Q: The target is the putative Se/S carrier protein-like domain-containing protein from Bacillota: MRPKKLQCVVTFQTTTEAMTFEKVAKAAGLSGRIIPLPRAIAAGCGLAWKEDPKYRVLLERLINEHNLVYNKIYELVI

The starting nanobody, numbered sequentially along its chain, is: EVQLVESGGGLVKPGGSLRLSCAASGFTLSGALTAWFRQAPGKEREFVSAIYLDGTIIYADSVKGRFTISRDNAKNSLYLQMNSLRAEDTAVYYCARLGPSPGDPLGGDVDYWGQGTLVTVSS

Folding the sequences together gives this model.
């Protein structure tokens, strides 16, 4: 069983936002992935993007460069 | 086998310059997100600069305007030109390959890192 660890979790209002985010992040070479929305978070979409916190700067720069639409970025132990 | 080997570290006075090199094998640099990170004694490893898969370049705010990342696809090498060095730039510098490995069915979160090269900026 994999131990839980602190992660960046990007949430979305729509599935389209989540899928677009995934496509752009994978095309940029980021190692994160789509996960089911953690139970602790209320959001409009049941999908979220998980990323290692040490790469948060890379993720934020990607968002700005591509004008990606998202709801919020959390840091959660999951 | 993926390997990253950093070189070019050393002792330099404040205001000086160094050029770090990272020779990559086992993958093509232009096919992956590649980056420089650094770790100062007693601190966590921190982001310095990256080239995204699409060729977009980014820098940490602390190094913007002083450091330049580049890539030589013919030599499969990543570089970091460091100018106007300061004492706070003292760290072990790591070259990294990020993002999903082709054919990694285990879904690993492990990135590939070199062993690092020490840069000391001594006043």
């Amino acid at each position: 069983m994999r131990p839980k660890k602190l992660q960046c979790v990007v949430t979305f209002q729509t599935t389209t936002e989540a899928m677009t985010f995934e496509k752009v992040a994978k095309a940029a070479g980021l190692s994160g992935r789509i996960i089911p929305l953690p139970r602790a978070i209320a959001a409009g979409c049941g999908l979220a993007w998980k990323e290692d916190p040490k790469y948060r700067v890379l993720l934020e720069r990607l968002i700005n460069e591509h004008n990606l639409v998202y709801n919020k970025i959390y840091e959660l132990v999951i | 086998e993926v390997q990253l080997v950093e070189s070019g570290g050393g002792l330099v006075k404040p205001g000086g310059s160094l050029r770090l090199s990272c020779a990559a094998s086992g993958f093509t640099l232009s096919g992956a997100l590649t980056a420089w990170f650094r770790q100062a004694p007693g601190k966590e490893r921190e982001f310095v600069s990256a080239i995204y898969l699409d060729g977009t370049i980014i820098y940490a705010d602390s190094v913007k305007g002083r450091f330049t990342i580049s890539r030589d696809n013919a030599k499969n090498s990543l570089y970091l030109q460091m100018n106007s060095l300061r004492a706070e730039d003292t760290a072990v510098y790591y070259c990294a390959r990020l993002g999903p490995s082709p054919g990694d069915p285990l879904g690993g979160d492990v990135d590939y890192w070199g062993q690092g090269t020490l840069v000391t900026v001594s006043s």

A: All structures and outcomes here come from comparing computed predictions, and none is measured.

Q: The first design changes G to Y at position 99 and D to A at position 111, both in CDR3. Binder G99 shares a backbone hydrogen bond with target G29, and D111 rests against and hydrogen-bonds to target Y55. Keep, cut, or indifferent?

A: Cut; predicted binding worsens, and the start remains the template. No reliable bound arrangement emerges. Crowding at 99 or the lost bond at 111 could be responsible.

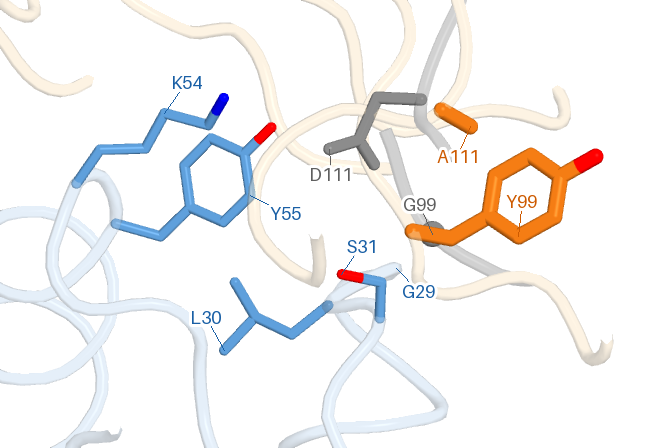
G to Y at position 99 and D to A at position 111 are overlaid on the earlier pose near target G29 and Y55, with old side chains gray, new ones orange and target residues blue. Dashes in these pictures mark polar contacts in a single prediction; some don't hold up in repeat predictions, and the text doesn't count them.

Q: Binder A50, in CDR2, grazes target L58, while L98, in CDR3, leans on target Y55. Would A to H at position 50 with L to S at position 98 tighten or loosen the grip?

A: Loosen it, by prediction, so the template stands. The binder's placement becomes uncertain. Histidine may be too bulky, or serine too small and polar to cover the target's ring.

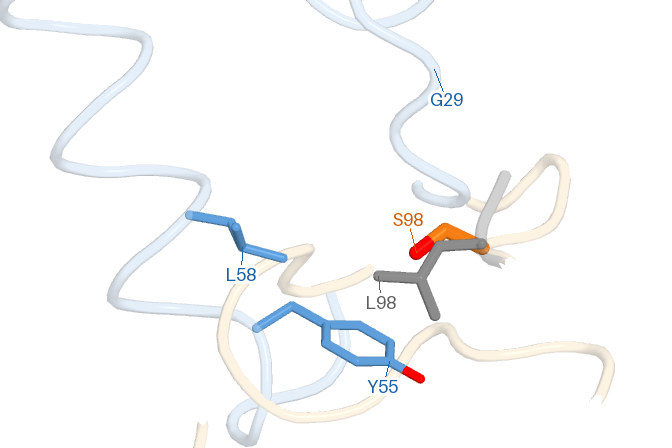
L to S at position 98 is overlaid on the earlier pose beside target Y55 and L58.

Q: Binder D109, in CDR3, only brushes target K5 and K50. Does D to W at position 109 weaken the interaction?

A: Yes, the modelled interaction weakens, and aspartate stays. The variant has no dependable pose. A negative charge probably suits the nearby lysines better than a large neutral ring, even with little direct contact.

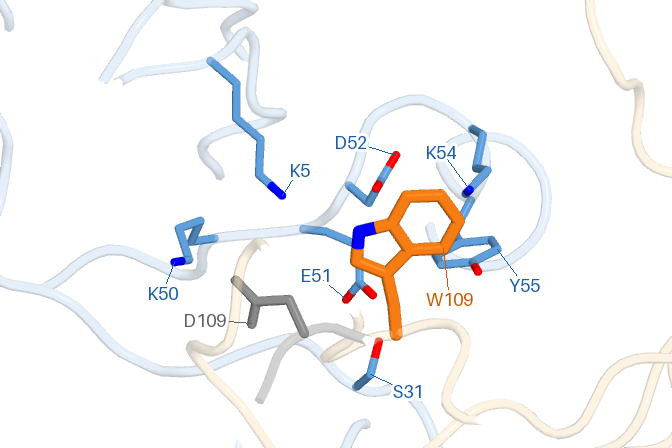
D to W at position 109 is overlaid on the earlier pose near target K5, K50 and K54.

Q: Next come L to I at position 53, in CDR2, and V to P at position 110, in CDR3. Binder L53 lies against target A27, A28 and G29, bonding backbone to backbone with A28; V110 has no steady partner. What's your call?

A: Keep; predicted binding improves, making this the template. I53 retains the backbone bond and contact with target A28 and G29, while P110 skims target S31. Binder G99 and D111 gain hydrogen bonds to that serine, and binder W113 meets target Y55. Proline may steady the loop, though either edit could account for the gain.

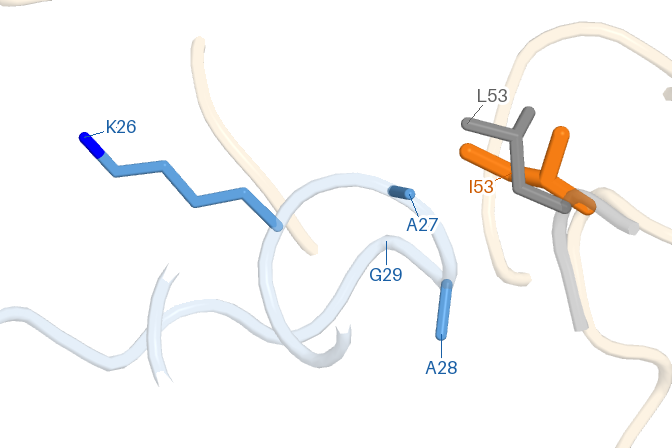
L to I at position 53 is shown beside target A27, A28 and G29.

Q: The backbone of binder G99 now bonds to target S31. Would G to K at position 99 tighten or loosen the grip?

A: Loosen it greatly in the prediction, so glycine stays. No convincing complex forms, which suggests that this spot lacks room for a side chain or needs glycine's unusual backbone freedom.

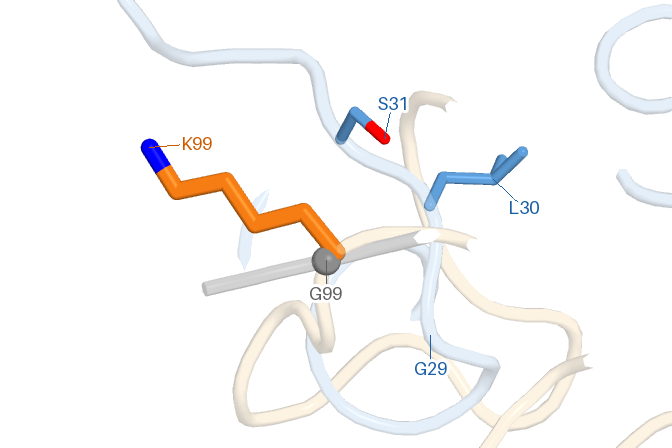
G to K at position 99 is overlaid on the earlier pose by target G29, L30 and S31.

Q: With binder L98 against target Y55 and G99 bonded to target S31, does L to Q at position 98 plus G to N at position 99 weaken the interaction?

A: Yes, it is predicted to be far weaker, and both edits are dropped. The new contacts are too uncertain to read. Glutamine puts a polar group at a hydrophobic contact, but losing glycine might be enough.

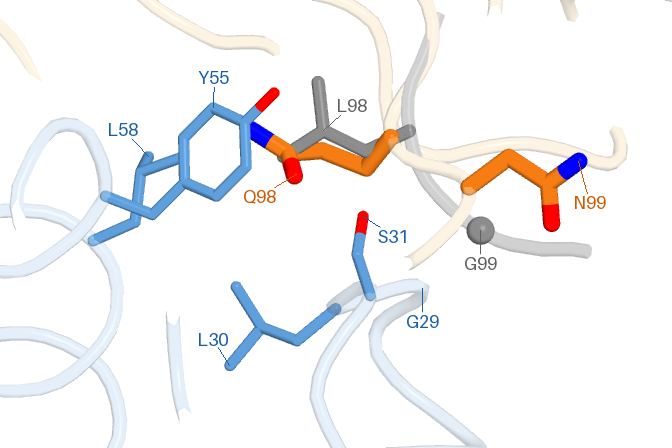
L to Q at position 98 and G to N at position 99 are overlaid on the earlier pose near target S31 and Y55.

Q: Then give me a call on G to N at position 99 alone, replacing that same glycine beside target S31: keep, cut, or indifferent?

A: Cut; computed binding worsens sharply, again without a trustworthy pose. Neutral asparagine suffers as lysine does, so size or backbone shape is a likelier cause than charge.

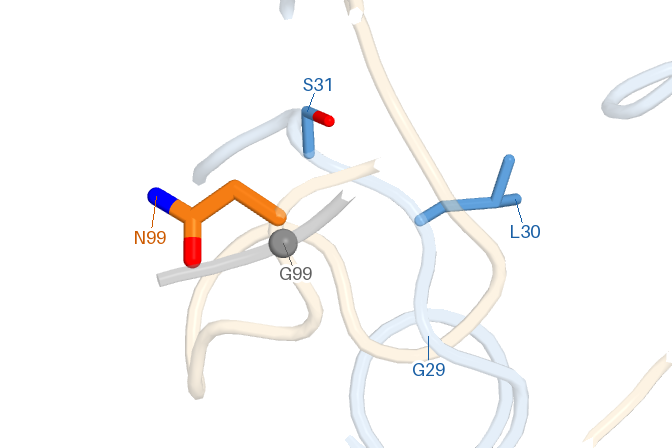
G to N at position 99 is overlaid on the earlier pose by target G29, L30 and S31.

Q: Binder L98 contacts target Y55, and P110 lightly touches target S31. Would L to Y at position 98 with P to Q at position 110 tighten or loosen the hold?

A: Loosen it a great deal, the prediction says, leaving the template unchanged. The binder finds no clear seat. Tyrosine may crowd the interface, or removing proline may relax the loop.

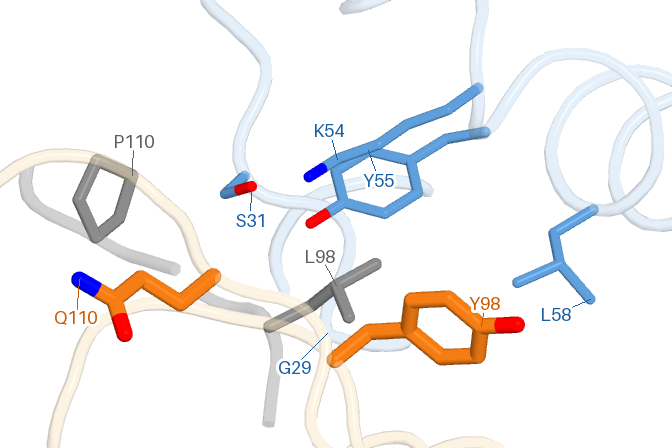
L to Y at position 98 and P to Q at position 110 appear with target S31, Y55 and L58.

Q: Binder Y52, in CDR2, touches target L58 and hydrogen-bonds to its backbone; L98 still meets target Y55. Does Y to F at position 52 with L to P at position 98 weaken the interaction?

A: No, the predicted interaction tightens, and this becomes the template. F52 loses the hydrogen bond but nestles among target A28, L58 and L62, while P98 stays against target Y55. Binder L33 now reaches target L58, T56 meets target E65, and S101 bonds to target Q7, although D111 loses its bond to target S31. Proline may be setting CDR3 in a useful shape, but this design alone cannot separate the edits.

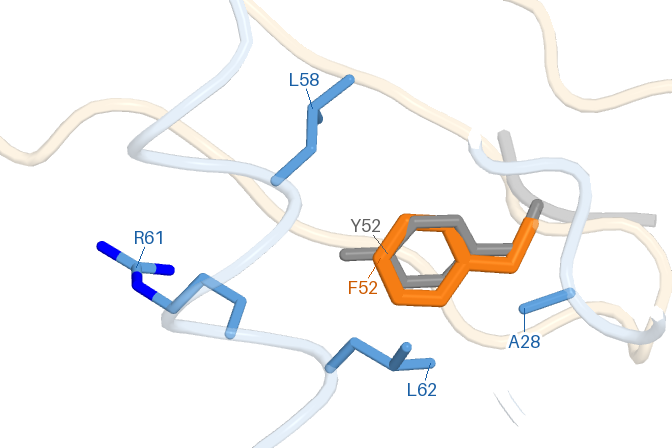
Y to F at position 52 is shown among target A28, L58 and L62.

Q: What about F to Y at position 52, restoring the hydroxyl to the ring that lies against target A28, L58 and L62? Keep, cut, or indifferent?

A: Keep; modelled binding improves, giving a new template. Y52 touches target A28 and L62 and regains its bond to the backbone of target L58, the likely source of the benefit. The only difference from the template before these two designs is now P98, so that proline earns credit too.

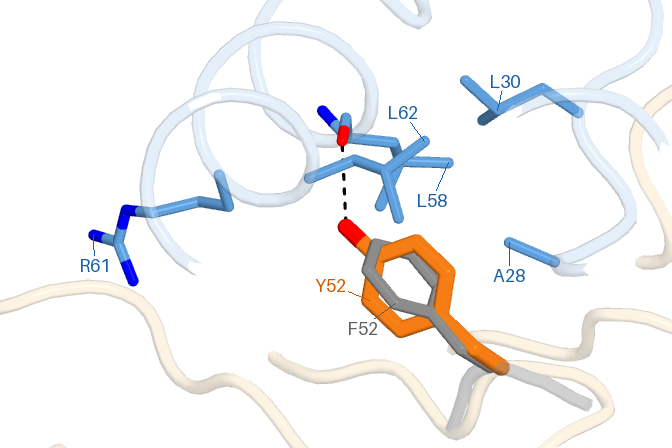
F to Y at position 52 is shown among target A28, L58 and L62.

Q: Binder L33, in CDR1, covers target G29, L30 and L58, and G99 bonds to target S31. Would L to I at position 33 with G to E at position 99 tighten or loosen the grip?

A: Loosen it severely, as computed, so neither carries forward. No pose is credible. The result fits the other replacements of glycine and says little about isoleucine itself.

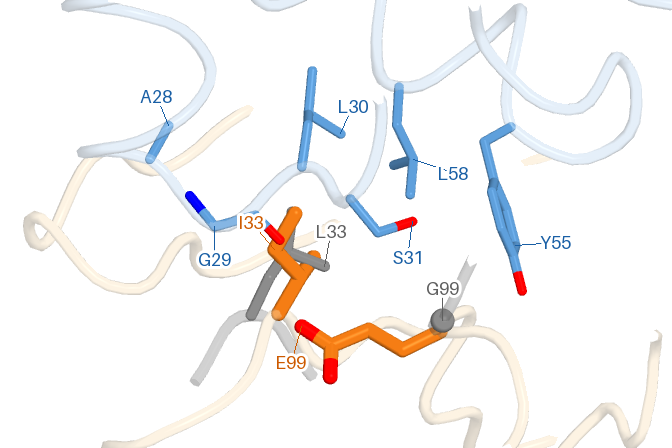
L to I at position 33 and G to E at position 99 appear with target G29, L30, S31 and L58.

Q: Binder I53 lies along target A27, A28 and G29, with its backbone bond to A28. P102, in CDR3, just reaches target K5 and D52. Does I to M at position 53 with P to D at position 102 weaken the interaction?

A: No, it is predicted to tighten, and both edits join the template. M53 preserves the backbone bond and contact with target A28 and G29. D102 rests against target K5 and forms a salt bridge with target K50. Binder S101 switches its hydrogen bond from target Q7 to K54, and G99 loses its bond to target S31. The new charge pair is a plausible explanation, though methionine may contribute.

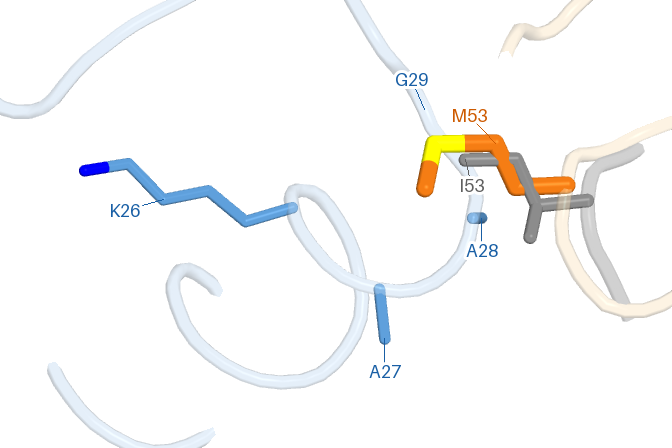
I to M at position 53 is shown beside target A27, A28 and G29.

Q: Binder D102 has those lysine contacts, while D111 forms a salt bridge with target K54, touches and bonds to target Y55, and sits near the like charge of target D52. Your call on D to W at both positions 102 and 111?

A: Cut; expected binding is much worse, with no well-defined complex. Losing the salt bridges while adding bulky rings probably outweighs any relief from charge repulsion, but each edit's share is unknown.

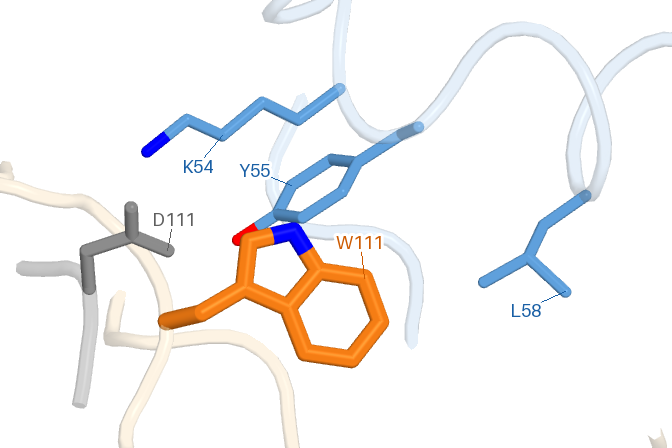
D to W at position 111 is shown with target K54, Y55 and L58.

Q: Would D to P at position 102 with P to L at position 105 tighten or loosen the grip? Binder D102 engages target K5 and K50, and P105, also in CDR3, grazes target R2.

A: Loosen it, by prediction, so the template holds. P102 merely brushes target K5, L105 makes similarly faint contact with target R2, and binder S101 loses its bond to target K54. The missing salt bridge is the likeliest cause, though leucine's effect is not isolated.

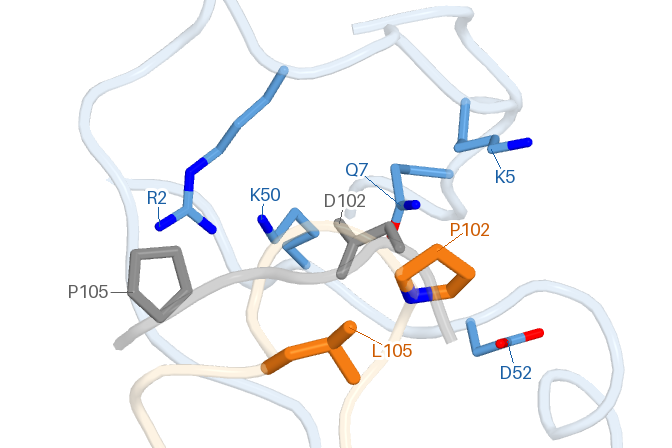
D to P at position 102 and P to L at position 105 appear with target R2, K5 and K50.

Q: Binder I58, in CDR2, leans on R61 in a target helix. Does I to V at position 58 weaken the interaction?

A: No, the computed interaction tightens, and valine enters the template. It contacts target R61 and E65, while binder Y52 settles against target L58 and binder D54 against target A28. The shorter side chain may let CDR2 fit more snugly.

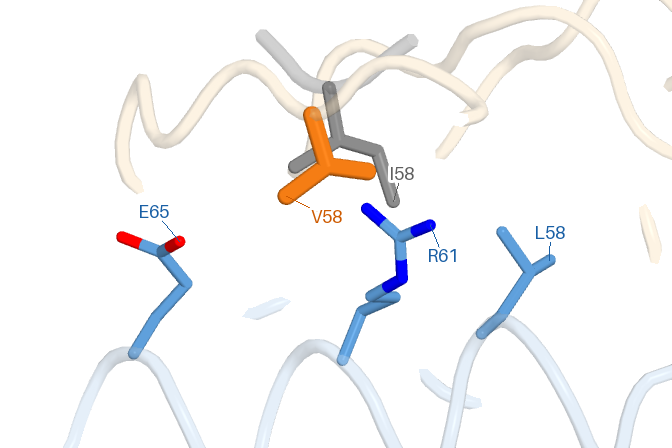
I to V at position 58 is shown beside target L58, R61 and E65.

Q: Binder L106, in CDR3, lies against R33 on a target strand. Give me a call on L to K at position 106: keep, cut, or indifferent?

A: Cut; predicted binding falls steeply. K106 finds no lasting partner. Binder S101 loses its bond to target K54, and D102 and D104 no longer rest against target K5 and R2, respectively. A positive charge is probably repelled by this basic patch, unsettling the loop.

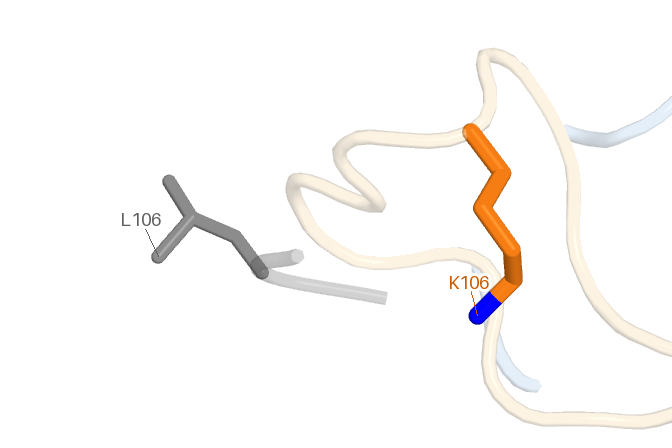
L to K at position 106 is shown with the old binder overlaid on the new pose and no target residue near enough to draw.

Q: Which design comes out best overall?

A: The template that gains V58 does, with far better predicted binding than the start. It also carries M53, P98, D102 and P110: EVQLVESGGGLVKPGGSLRLSCAASGFTLSGALTAWFRQAPGKEREFVSAIYMDGTIVYADSVKGRFTISRDNAKNSLYLQMNSLRAEDTAVYYCARPGPSDGDPLGGDPDYWGQGTLVTVSS

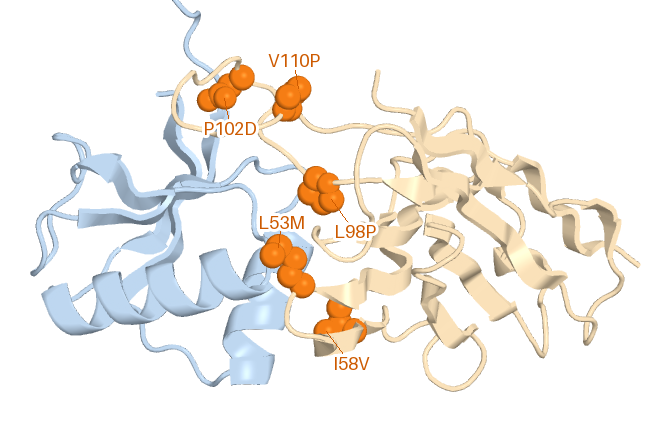
The whole final complex has the target in pale blue, the binder in pale orange and the side chains that differ from the start as orange spheres.

Q: What does this target want from a binder?

A: Around the target's helices, the predictions favor close hydrophobic contact supported by hydrogen bonds. Binder L33, F47 and Y52 gather around target L58, and the backbone at position 53 bonds to target A28. Tyrosine is preferred to phenylalanine at 52, and valine to isoleucine at 58. Target Y55 is met by binder F37, P98, D111 and W113, with proline preferred to leucine at 98.

At the target's basic patch, they favor an acidic CDR3: D102 pairs with target K50, D104 with target R33 and K50, and D111 with target K54, while L106 supplies a nonpolar contact to target R33. They argue against lysine at 106, against trading the loop's aspartates for tryptophan, and against replacing glycine at 99.